# Shaping an antibody Fv against Capnocytophaga deoxynucleoside kinase

The antibody covers a mostly helical surface of deoxynucleoside kinase from Capnocytophaga, where charged and aromatic side chains lie beside a short loop.

Target sequence: MEEFVKLVEHILYMENFNTAITPDLKQKFIELNRTYGNNVPDKYKADVNRLYNSFRDKQSVEVDSNAYAVS

Starting Fv: VH: QVQLVQSGAEVKETGESLNISCKVSGNISGDFLISWVRQMPGNGLEWMGRINIDKSDTNYRPSFQGHVTISADKSTSTAYLQWRSLKASDTAMYYCARMMHGFDTWDTSSLGFDIWGQGTMVTVSS VL: EIVMTQSPLTLPVTPGAPASISCRSSQSLLFGLHLTLLDWYLQKPGQSPQLLIYLASNRFSGVPDRFSGSGSGTDFTLKISRVEAEDVGVYYCMQSGEITDFGQGTRLEIK

The two are predicted to dock like this:
């Protein structure tokens, strides 16, 4: 659990720099999300759902309106 | 494998323009964030700003905004630090450094400056 | 901007003795619940800076295990369990937020 929350925090921090998330980090997020995703702190539940959909979805452009509201 | 190679030392006069470079060489994957760090003679390190080479997105320390321009050429993987008109107080060593983001061979992440250029000494005489 | 304050500014050490360097930030460096945005760098004489510790306590690749980082919130410490001659130089703490701020540096000298 703590490892997954740290990974989520790292990804959120990297987004502040407008940098691409590497395939290795995306893969690690997806793997840990299967085990821990349902039990993350409430403050991260929306972020985890957004990141999961983004990393699994090849059409990242279609959700731009919600992404802008969050960032 | 990744290296930052900076342009050579510069001796200039007040009022002249200058462009120094930081070339990223080696196998490159993902975005690169390159920061410029100033070290005045006998002083500590001072972050000036950064650029994402791929997106040309810049961020400056407010005290440097308008005094220098940070830019990049994606096709050559090169970041630049530019002055329109040098001042004597611009005499310093200038480093470029890469901020590491989540594509390393260790753990989930590192946000430190893991690779530094060799430095470019700039001397400005009046 | 976050003010980063190091102490001592000069640290003379007998070879083989332990050393400790303090860094204090004007604001908490905690991002979220766990991510502490604090690095340590060493600049050896005539060289570029090099990363020692990232995220407060993680040793960078190739850094000897005699170096360790600790602390949380606003109070951080770099420790060297046994100082060697090659450890001479200036040590900087740094916060890695949106604006990056270095401490003023601690010069480690062999006595």
């Amino acid at each position: 659990m703590e490892e997954f929350v740290k990974l989520v925090e790292h990804i959120l921090y990297m987004e502040n720099f407008n940098t691409a998330i590497t395939p290795d980090l995306k893969q690690k997020f997806i793997e840990l999300n299967r085990t821990y995703g349902n039990n993350v702190p409430d403050k991260y539940k929306a972020d985890v759902n957004r990141l999961y959909n983004s990393f699994r979805d090849k059409q990242s452009v279609e959700v731009d309106s919600n992404a802008y509201a969050v960032s | 494998q990744v290296q930052l190679v900076q342009s050579g030392a510069e001796v200039k006069e007040t009022g002249e323009s200058l462009n120094i470079s930081c070339k990223v060489s080696g196998n490159i994957s993902g975005d690169f964030l390159i920061s410029w760090v100033r070290q005045m003679p006998g002083n500590g390190l001072e972050w000036m700003g950064r650029i994402n080479i791929d997106k040309s997105d810049t961020n400056y320390r407010p005290s440097f905004q308008g005094h220098v321009t940070i830019s990049a050429d994606k096709s050559t993987s090169t970041a630049y630090l530019q002055w329109r008109s040098l001042k004597a107080s611009d005499t310093a060593m200038y480093y470029c450094a890469r901020m590491m983001h989540g594509f390393d061979t260790w753990d989930t992440s590192s946000l430190g400056f893991d690779i530094w250029g060799q430095g470019t000494m700039v001397t400005v005489s009046s | 901007e976050i003010v980063m304050t190091q102490s001592p500014l000069t640290l003379p050490v007998t070879p083989g003795a332990p050393a400790s360097i303090s860094c204090r930030s004007s604001q908490s460096l905690l991002f979220g619940l766990h991510l502490t945005l604090l690095d340590w760098y060493l600049q050896k004489p005539g060289q570029s800076p090099q990363l020692l510790i990232y995220l407060a306590s993680n040793r960078f690749s190739g850094v000897p295990d005699r170096f360790s980082g600790s602390g949380s919130g606003t109070d951080f410490t770099l420790k060297i369990s046994r100082v060697e001659a090659e450890d001479v130089g200036v040590y900087y703490c740094m916060q890695s937020g949106e604006i990056t701020d270095f401490g003023q540096g601690t010069r480690l000298e062999i006595k």

Every structure and binding outcome here is computed, not measured. Numbering runs sequentially along each chain rather than following an antibody scheme. Antibody residues are marked heavy-chain or light-chain; unmarked residues belong to the target. Each mutant is compared with the parent sequence, the best design up to that point.

## The heavy chain at the target's loop

Q: Heavy-chain L33 touches F17 and T19, heavy-chain S109 hydrogen-bonds to H10, and heavy-chain T108 has no consistent partner. What does heavy-chain L33->P + T108->G + S109->D do?

A: Predicted affinity is far lower, and no reliable pose emerges. Proline and glycine may disturb the binding loops, but no single replacement can be blamed.

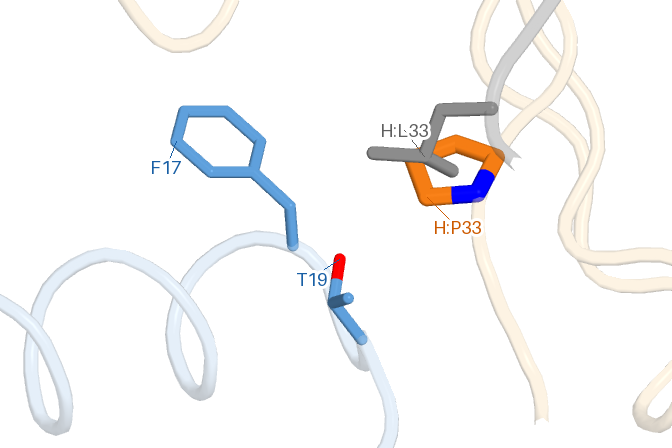
Heavy-chain L33->P beside F17 and T19, with the old side chain gray, the new one orange and target residues blue. In every panel, a dashed line is a polar contact in that particular model; the text follows the consensus of the predictions, so the two can differ.

Q: Heavy-chain N52 hydrogen-bonds to the N18 backbone. How does N52->Y fare?

A: By the model, this mutant is far less likely to bind, and its placement is uncertain. The ring is probably too bulky so near the target's backbone.

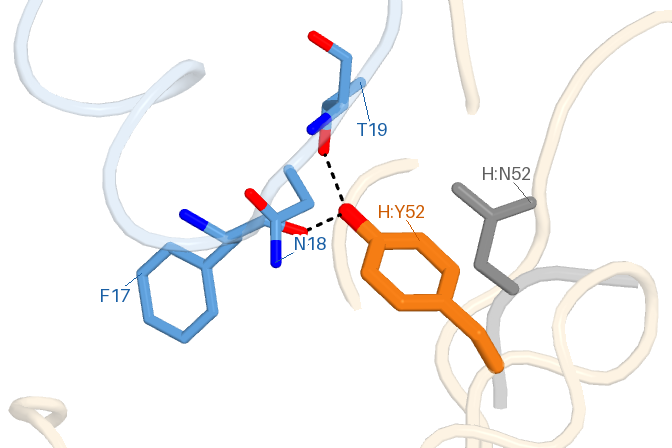
Heavy-chain N52->Y near F17, N18 and T19.

## CDR-H3 and CDR-L1 along the helix

Q: Heavy-chain H101 touches M14, heavy-chain T108 is unengaged, and light-chain G32 grazes E9 and Y44. What follows from heavy-chain H101->F + T108->V + light-chain G32->R?

A: Predicted affinity is lower. The phenylalanine reaches Y13, M14, F17 and T19, while valine and arginine find no lasting partner. The pose shifts and light-chain F31 leaves E9 and L12, which may outweigh the gains.

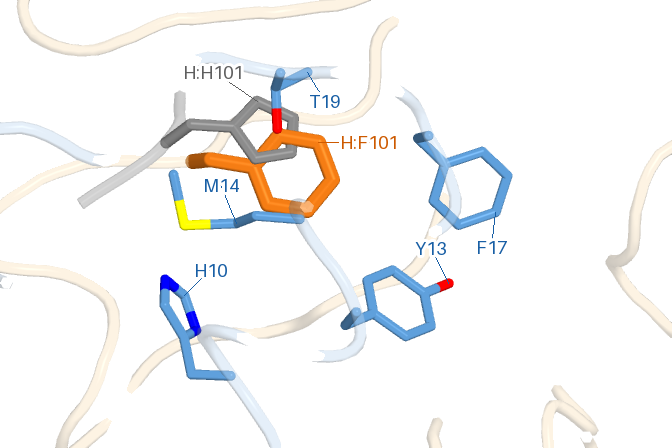
Heavy-chain H101->F among Y13, M14, F17 and T19.

Q: Light-chain L33 touches Y44 and hydrogen-bonds through its backbone to E9. With heavy-chain T108 still unengaged, what does heavy-chain T108->E + light-chain L33->Y bring?

A: Predicted affinity is higher, and both replacements enter the parent sequence. The tyrosine keeps the backbone bond and spreads across P41, K43 and Y44. That broader packing may help, although it is not tested apart from the glutamate, which makes no steady contact here.

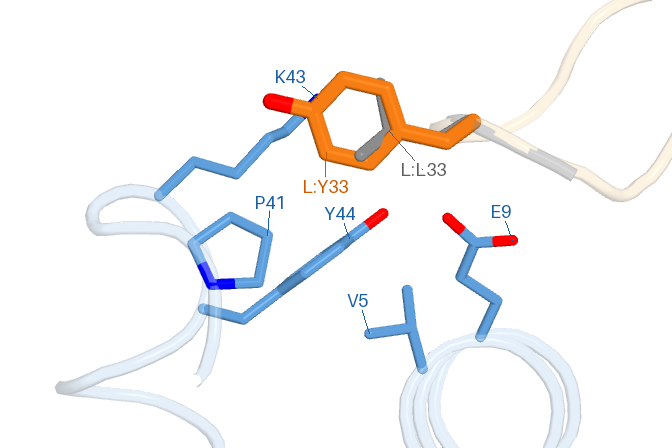
Light-chain L33->Y with E9, P41, K43 and Y44.

Q: Light-chain Y33 now covers that patch, and light-chain G97 brushes F17. What about light-chain Y33->F + G97->L?

A: Predicted affinity is about unchanged, so the parent sequence stays. Phenylalanine keeps the same contacts, suggesting that the hydroxyl is dispensable, and leucine only skims Y13.

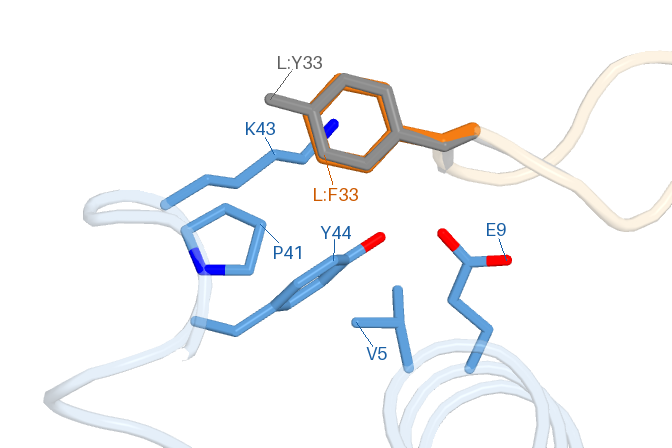
Light-chain Y33->F against P41, K43 and Y44.

Q: Heavy-chain M99 scarcely reaches Y13. What does M99->F do?

A: The model finds this mutant more likely to bind, and it becomes the parent sequence. The ring rests against Y13 and F17, plausibly filling the space beside them better. Nearby, heavy-chain H101 gains a hydrogen bond to T19.

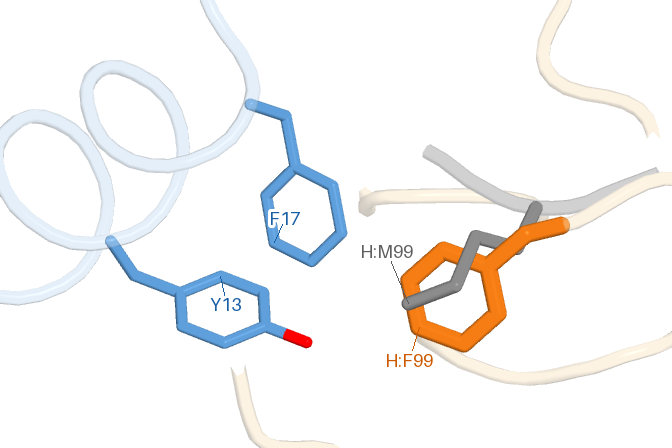
Heavy-chain M99->F beside Y13 and F17.

Q: Heavy-chain F99 touches Y13 and F17, light-chain G32 grazes E9, K43 and Y44, and light-chain Y33 holds E9 and the Y44 patch. How does heavy-chain F99->L + light-chain G32->N + Y33->F compare?

A: Predicted affinity is far lower. Leucine retains both aromatic partners, but the pose shifts, the asparagine brushes N16, and light-chain F33 disengages. Since that phenylalanine is tolerated earlier, losing the flexible glycine is a suspect: both mutants that replace it shift the pose.

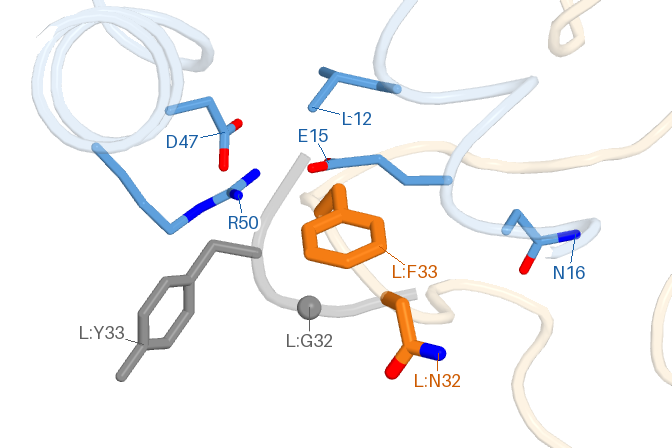
Light-chain G32->N + Y33->F near L12, E15, N16 and D47, with the old binder laid onto the new pose.

Q: Light-chain H34 lies against E2, V5 and K6 and hydrogen-bonds to E9, while light-chain L37 touches Y13. What comes of light-chain H34->K + L37->I?

A: Binding is far less likely, by the model. No dependable pose is available to explain why, though lysine may be unable to reproduce the histidine's fit despite the nearby acids.

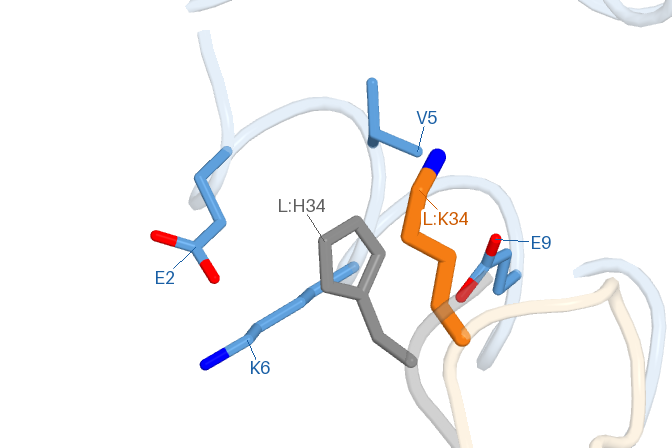
Light-chain H34->K near E2, V5, K6 and E9, with the mutant laid onto the earlier pose.

Q: Heavy-chain H101 touches M14 and hydrogen-bonds to T19, heavy-chain T105 lacks a regular partner, and heavy-chain L111 meets Y13. What does heavy-chain H101->F + T105->D + L111->I do?

A: Predicted affinity is higher, and all three are carried forward. Phenylalanine contacts Y13, M14, F17 and T19, isoleucine stays on Y13, and aspartate grazes K28. Wider nonpolar packing may repay the lost hydrogen bond, but the same phenylalanine appears in an earlier losing mutant, so context seems to matter.

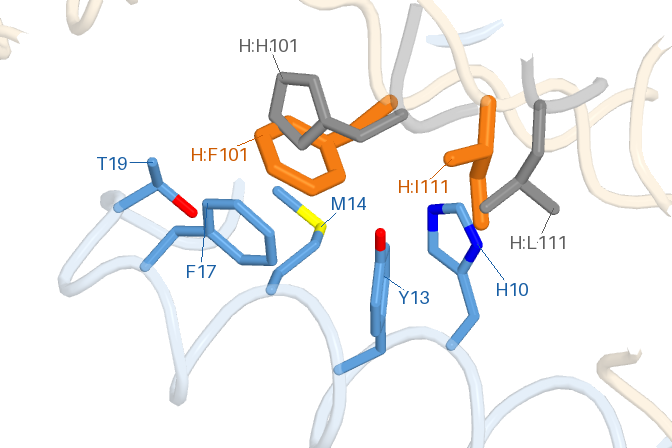
Heavy-chain H101->F + L111->I with H10, Y13, M14, F17 and T19.

## The flanks around Y44 and K28

Q: Heavy-chain D104 brushes K28, light-chain Y33 covers P41, K43 and Y44, and the light-chain S96 backbone bonds to Y13. How does heavy-chain D104->E + light-chain Y33->N + S96->T fare?

A: This mutant is far less likely to bind, by the model. Threonine adds contact with F17, but glutamate is unengaged and asparagine keeps only the backbone bond to E9. Leaving the Y44 patch uncovered may contribute.

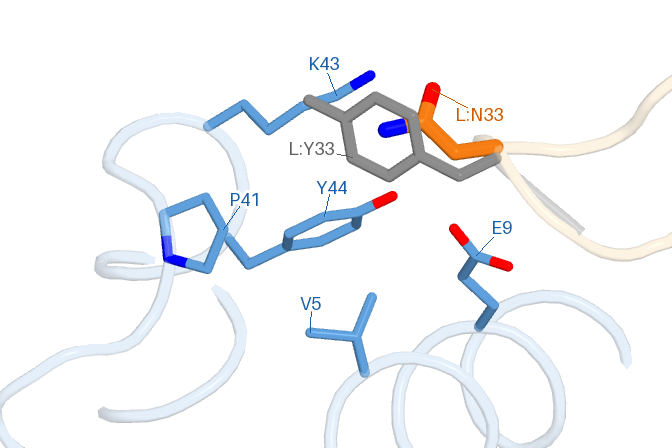
Light-chain Y33->N near E9, P41, K43 and Y44.

Q: Light-chain Y33 covers the same patch, light-chain H34 hydrogen-bonds to E2 and E9, and light-chain E98 touches N16. What follows from light-chain Y33->H + H34->D + E98->F?

A: Predicted affinity is much lower. The new histidine retains K43 and Y44, and phenylalanine meets F17. Aspartate hydrogen-bonds to Y44 but puts negative charge beside E9, a likely source of repulsion.

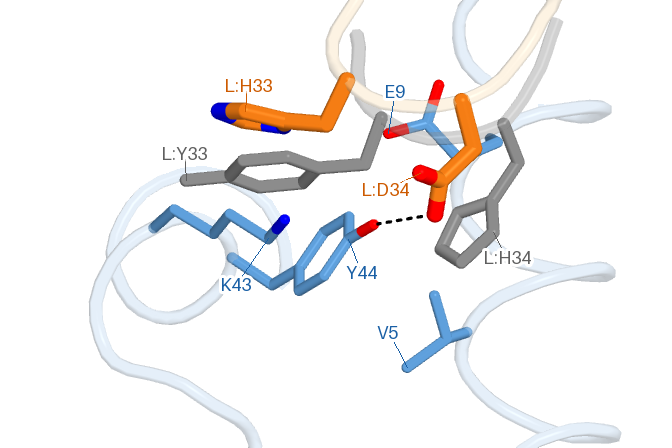
Light-chain Y33->H + H34->D near V5, E9, K43 and Y44, with the old binder laid onto the new pose.

Q: Heavy-chain F103 nestles among K6, L7, H10, L25 and K28. What does F103->Y do?

A: The model rates binding about equally likely, and the parent sequence stands. Tyrosine gains a hydrogen bond to the L7 backbone but loses both lysine contacts, perhaps an even trade.

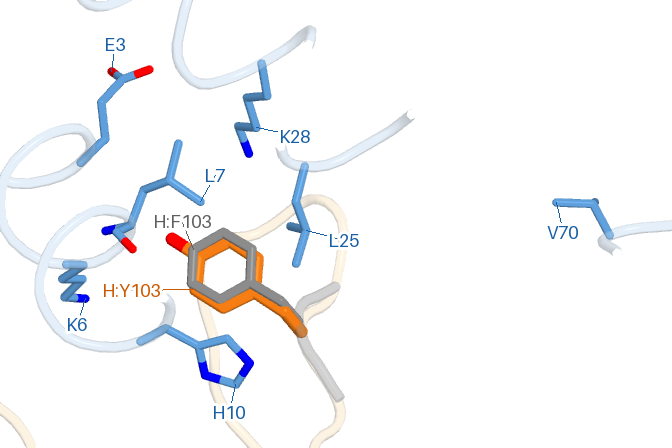
Heavy-chain F103->Y among K6, L7, H10, L25 and K28.

Q: Heavy-chain F103 occupies that site, heavy-chain I111 touches Y13, and light-chain F31 spans E9, L12 and Y13. What about heavy-chain F103->H + I111->M + light-chain F31->L?

A: Predicted affinity is far lower. Histidine makes no lasting contact, while methionine and leucine touch only Y13. Giving up the packing of two phenyl rings is a plausible cause.

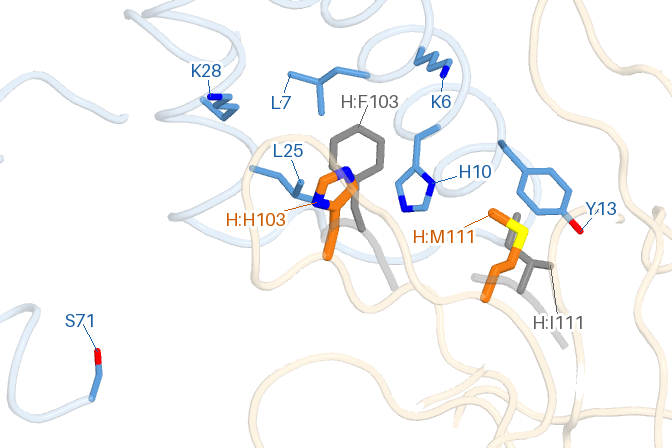
Heavy-chain F103->H + I111->M with L7, H10, Y13, L25 and K28.

Q: Heavy-chain D107 forms a salt bridge with K28 close to E3, heavy-chain I111 meets Y13, and light-chain Y33 covers the Y44 patch. How does heavy-chain D107->E + I111->V + light-chain Y33->G compare?

A: By the model, binding is much less likely. Valine still touches Y13, but glutamate loses the bridge and glycine retains just the backbone bond to E9. Losses on both flanks probably add up.

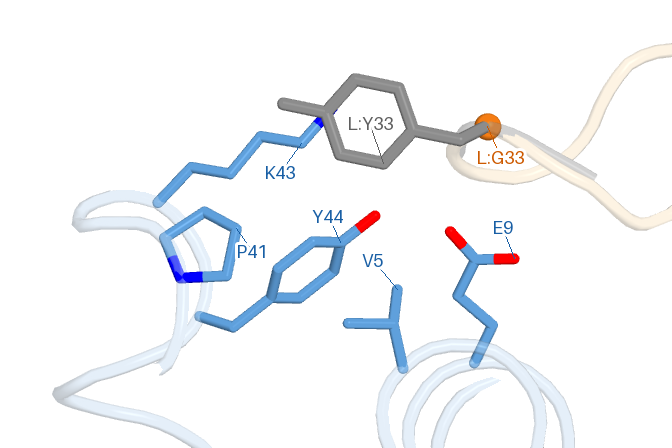
Light-chain Y33->G near E9, P41, K43 and Y44.

Q: Light-chain Y33 rests on P41, K43 and Y44. What does Y33->E do alone?

A: Predicted affinity is roughly the same, and tyrosine stays. Glutamate keeps the backbone bond and forms a salt bridge with K43, which may offset both the lost packing and its closeness to negatively charged E9.

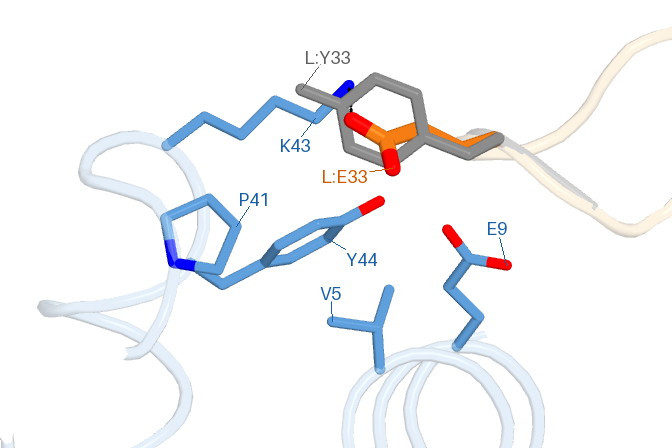
Light-chain Y33->E with E9, P41, K43 and Y44.

Q: Heavy-chain S29 has no consistent partner, while heavy-chain D107 pairs with K28 and touches E3. What comes of heavy-chain S29->N + D107->Q?

A: Predicted affinity is lower. Neither new side chain engages the target, and a salt bridge between heavy-chain E108 and K6 also disappears. The aspartate's attraction to K28 seems worth its proximity to E3.

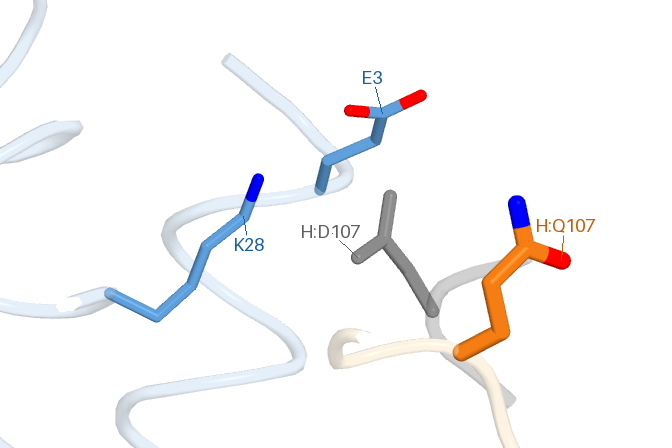
Heavy-chain D107->Q near E3 and K28.

## The heavy chain around F17

Q: Heavy-chain L33 touches F17, heavy-chain N52 now only grazes N18 and T19, and heavy-chain F99 lies against Y13 and F17. What does heavy-chain L33->V + N52->T + F99->R do?

A: The mutant is more likely to bind, by the model, and all three replacements are kept. Valine stays on F17, while threonine touches T19 and hydrogen-bonds to the F17 backbone. Arginine preserves both aromatic contacts and hydrogen-bonds to Y13. Adding polar bonds while keeping the packing may explain the shared gain.

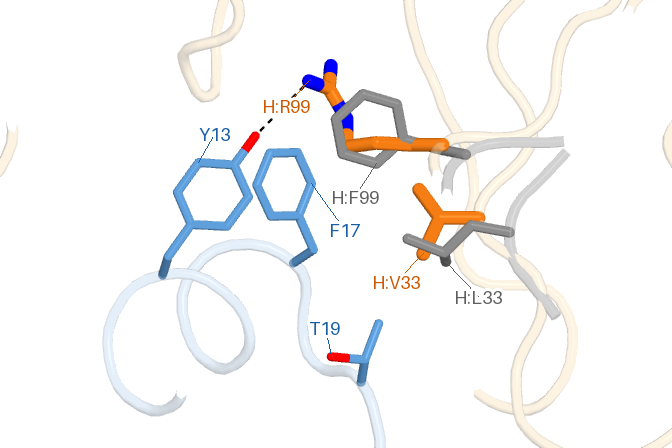
Heavy-chain L33->V + F99->R beside Y13, F17 and T19.

## The whole interface

That mutant is the best overall, with far higher predicted affinity than the start. It carries heavy-chain L33->V + N52->T + M99->R + H101->F + T105->D + T108->E + L111->I and light-chain L33->Y.

Final Fv: VH: QVQLVQSGAEVKETGESLNISCKVSGNISGDFVISWVRQMPGNGLEWMGRITIDKSDTNYRPSFQGHVTISADKSTSTAYLQWRSLKASDTAMYYCARRMFGFDDWDESSIGFDIWGQGTMVTVSS VL: EIVMTQSPLTLPVTPGAPASISCRSSQSLLFGYHLTLLDWYLQKPGQSPQLLIYLASNRFSGVPDRFSGSGSGTDFTLKISRVEAEDVGVYYCMQSGEITDFGQGTRLEIK

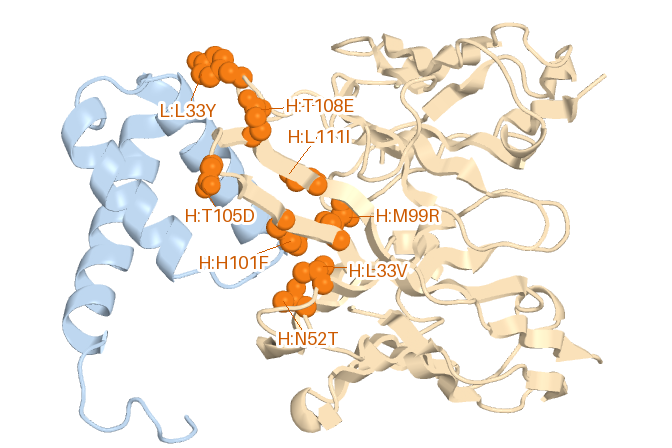
The final complex, with the target pale blue, the binder pale orange and side chains that differ from the start as orange spheres.

At the center, the predictions favor broad packing over Y13, M14, F17 and T19. The preferred combination has phenylalanine at heavy-chain 101, aliphatic residues at heavy-chain 33 and 111, and a compact polar residue at heavy-chain 52. Heavy-chain 99 suits a large side chain reaching both target rings: phenylalanine or, with its accompanying replacements, arginine.

On one flank, they favor phenylalanine or tyrosine at heavy-chain 103, with heavy-chain D107 and E108 pairing with the target's K28 and K6. On the other, they favor keeping light-chain F31, G32 and H34 around the target's E9, with light-chain 33 offering either a tyrosine or phenylalanine ring to the Y44 patch or a glutamate to K43.

They argue most directly against a bulky ring at heavy-chain 52. Evidence from combined replacements also discourages proline at heavy-chain 33, charged residues at light-chain 34, small side chains at light-chain 33, and loss of the salt bridge to K28.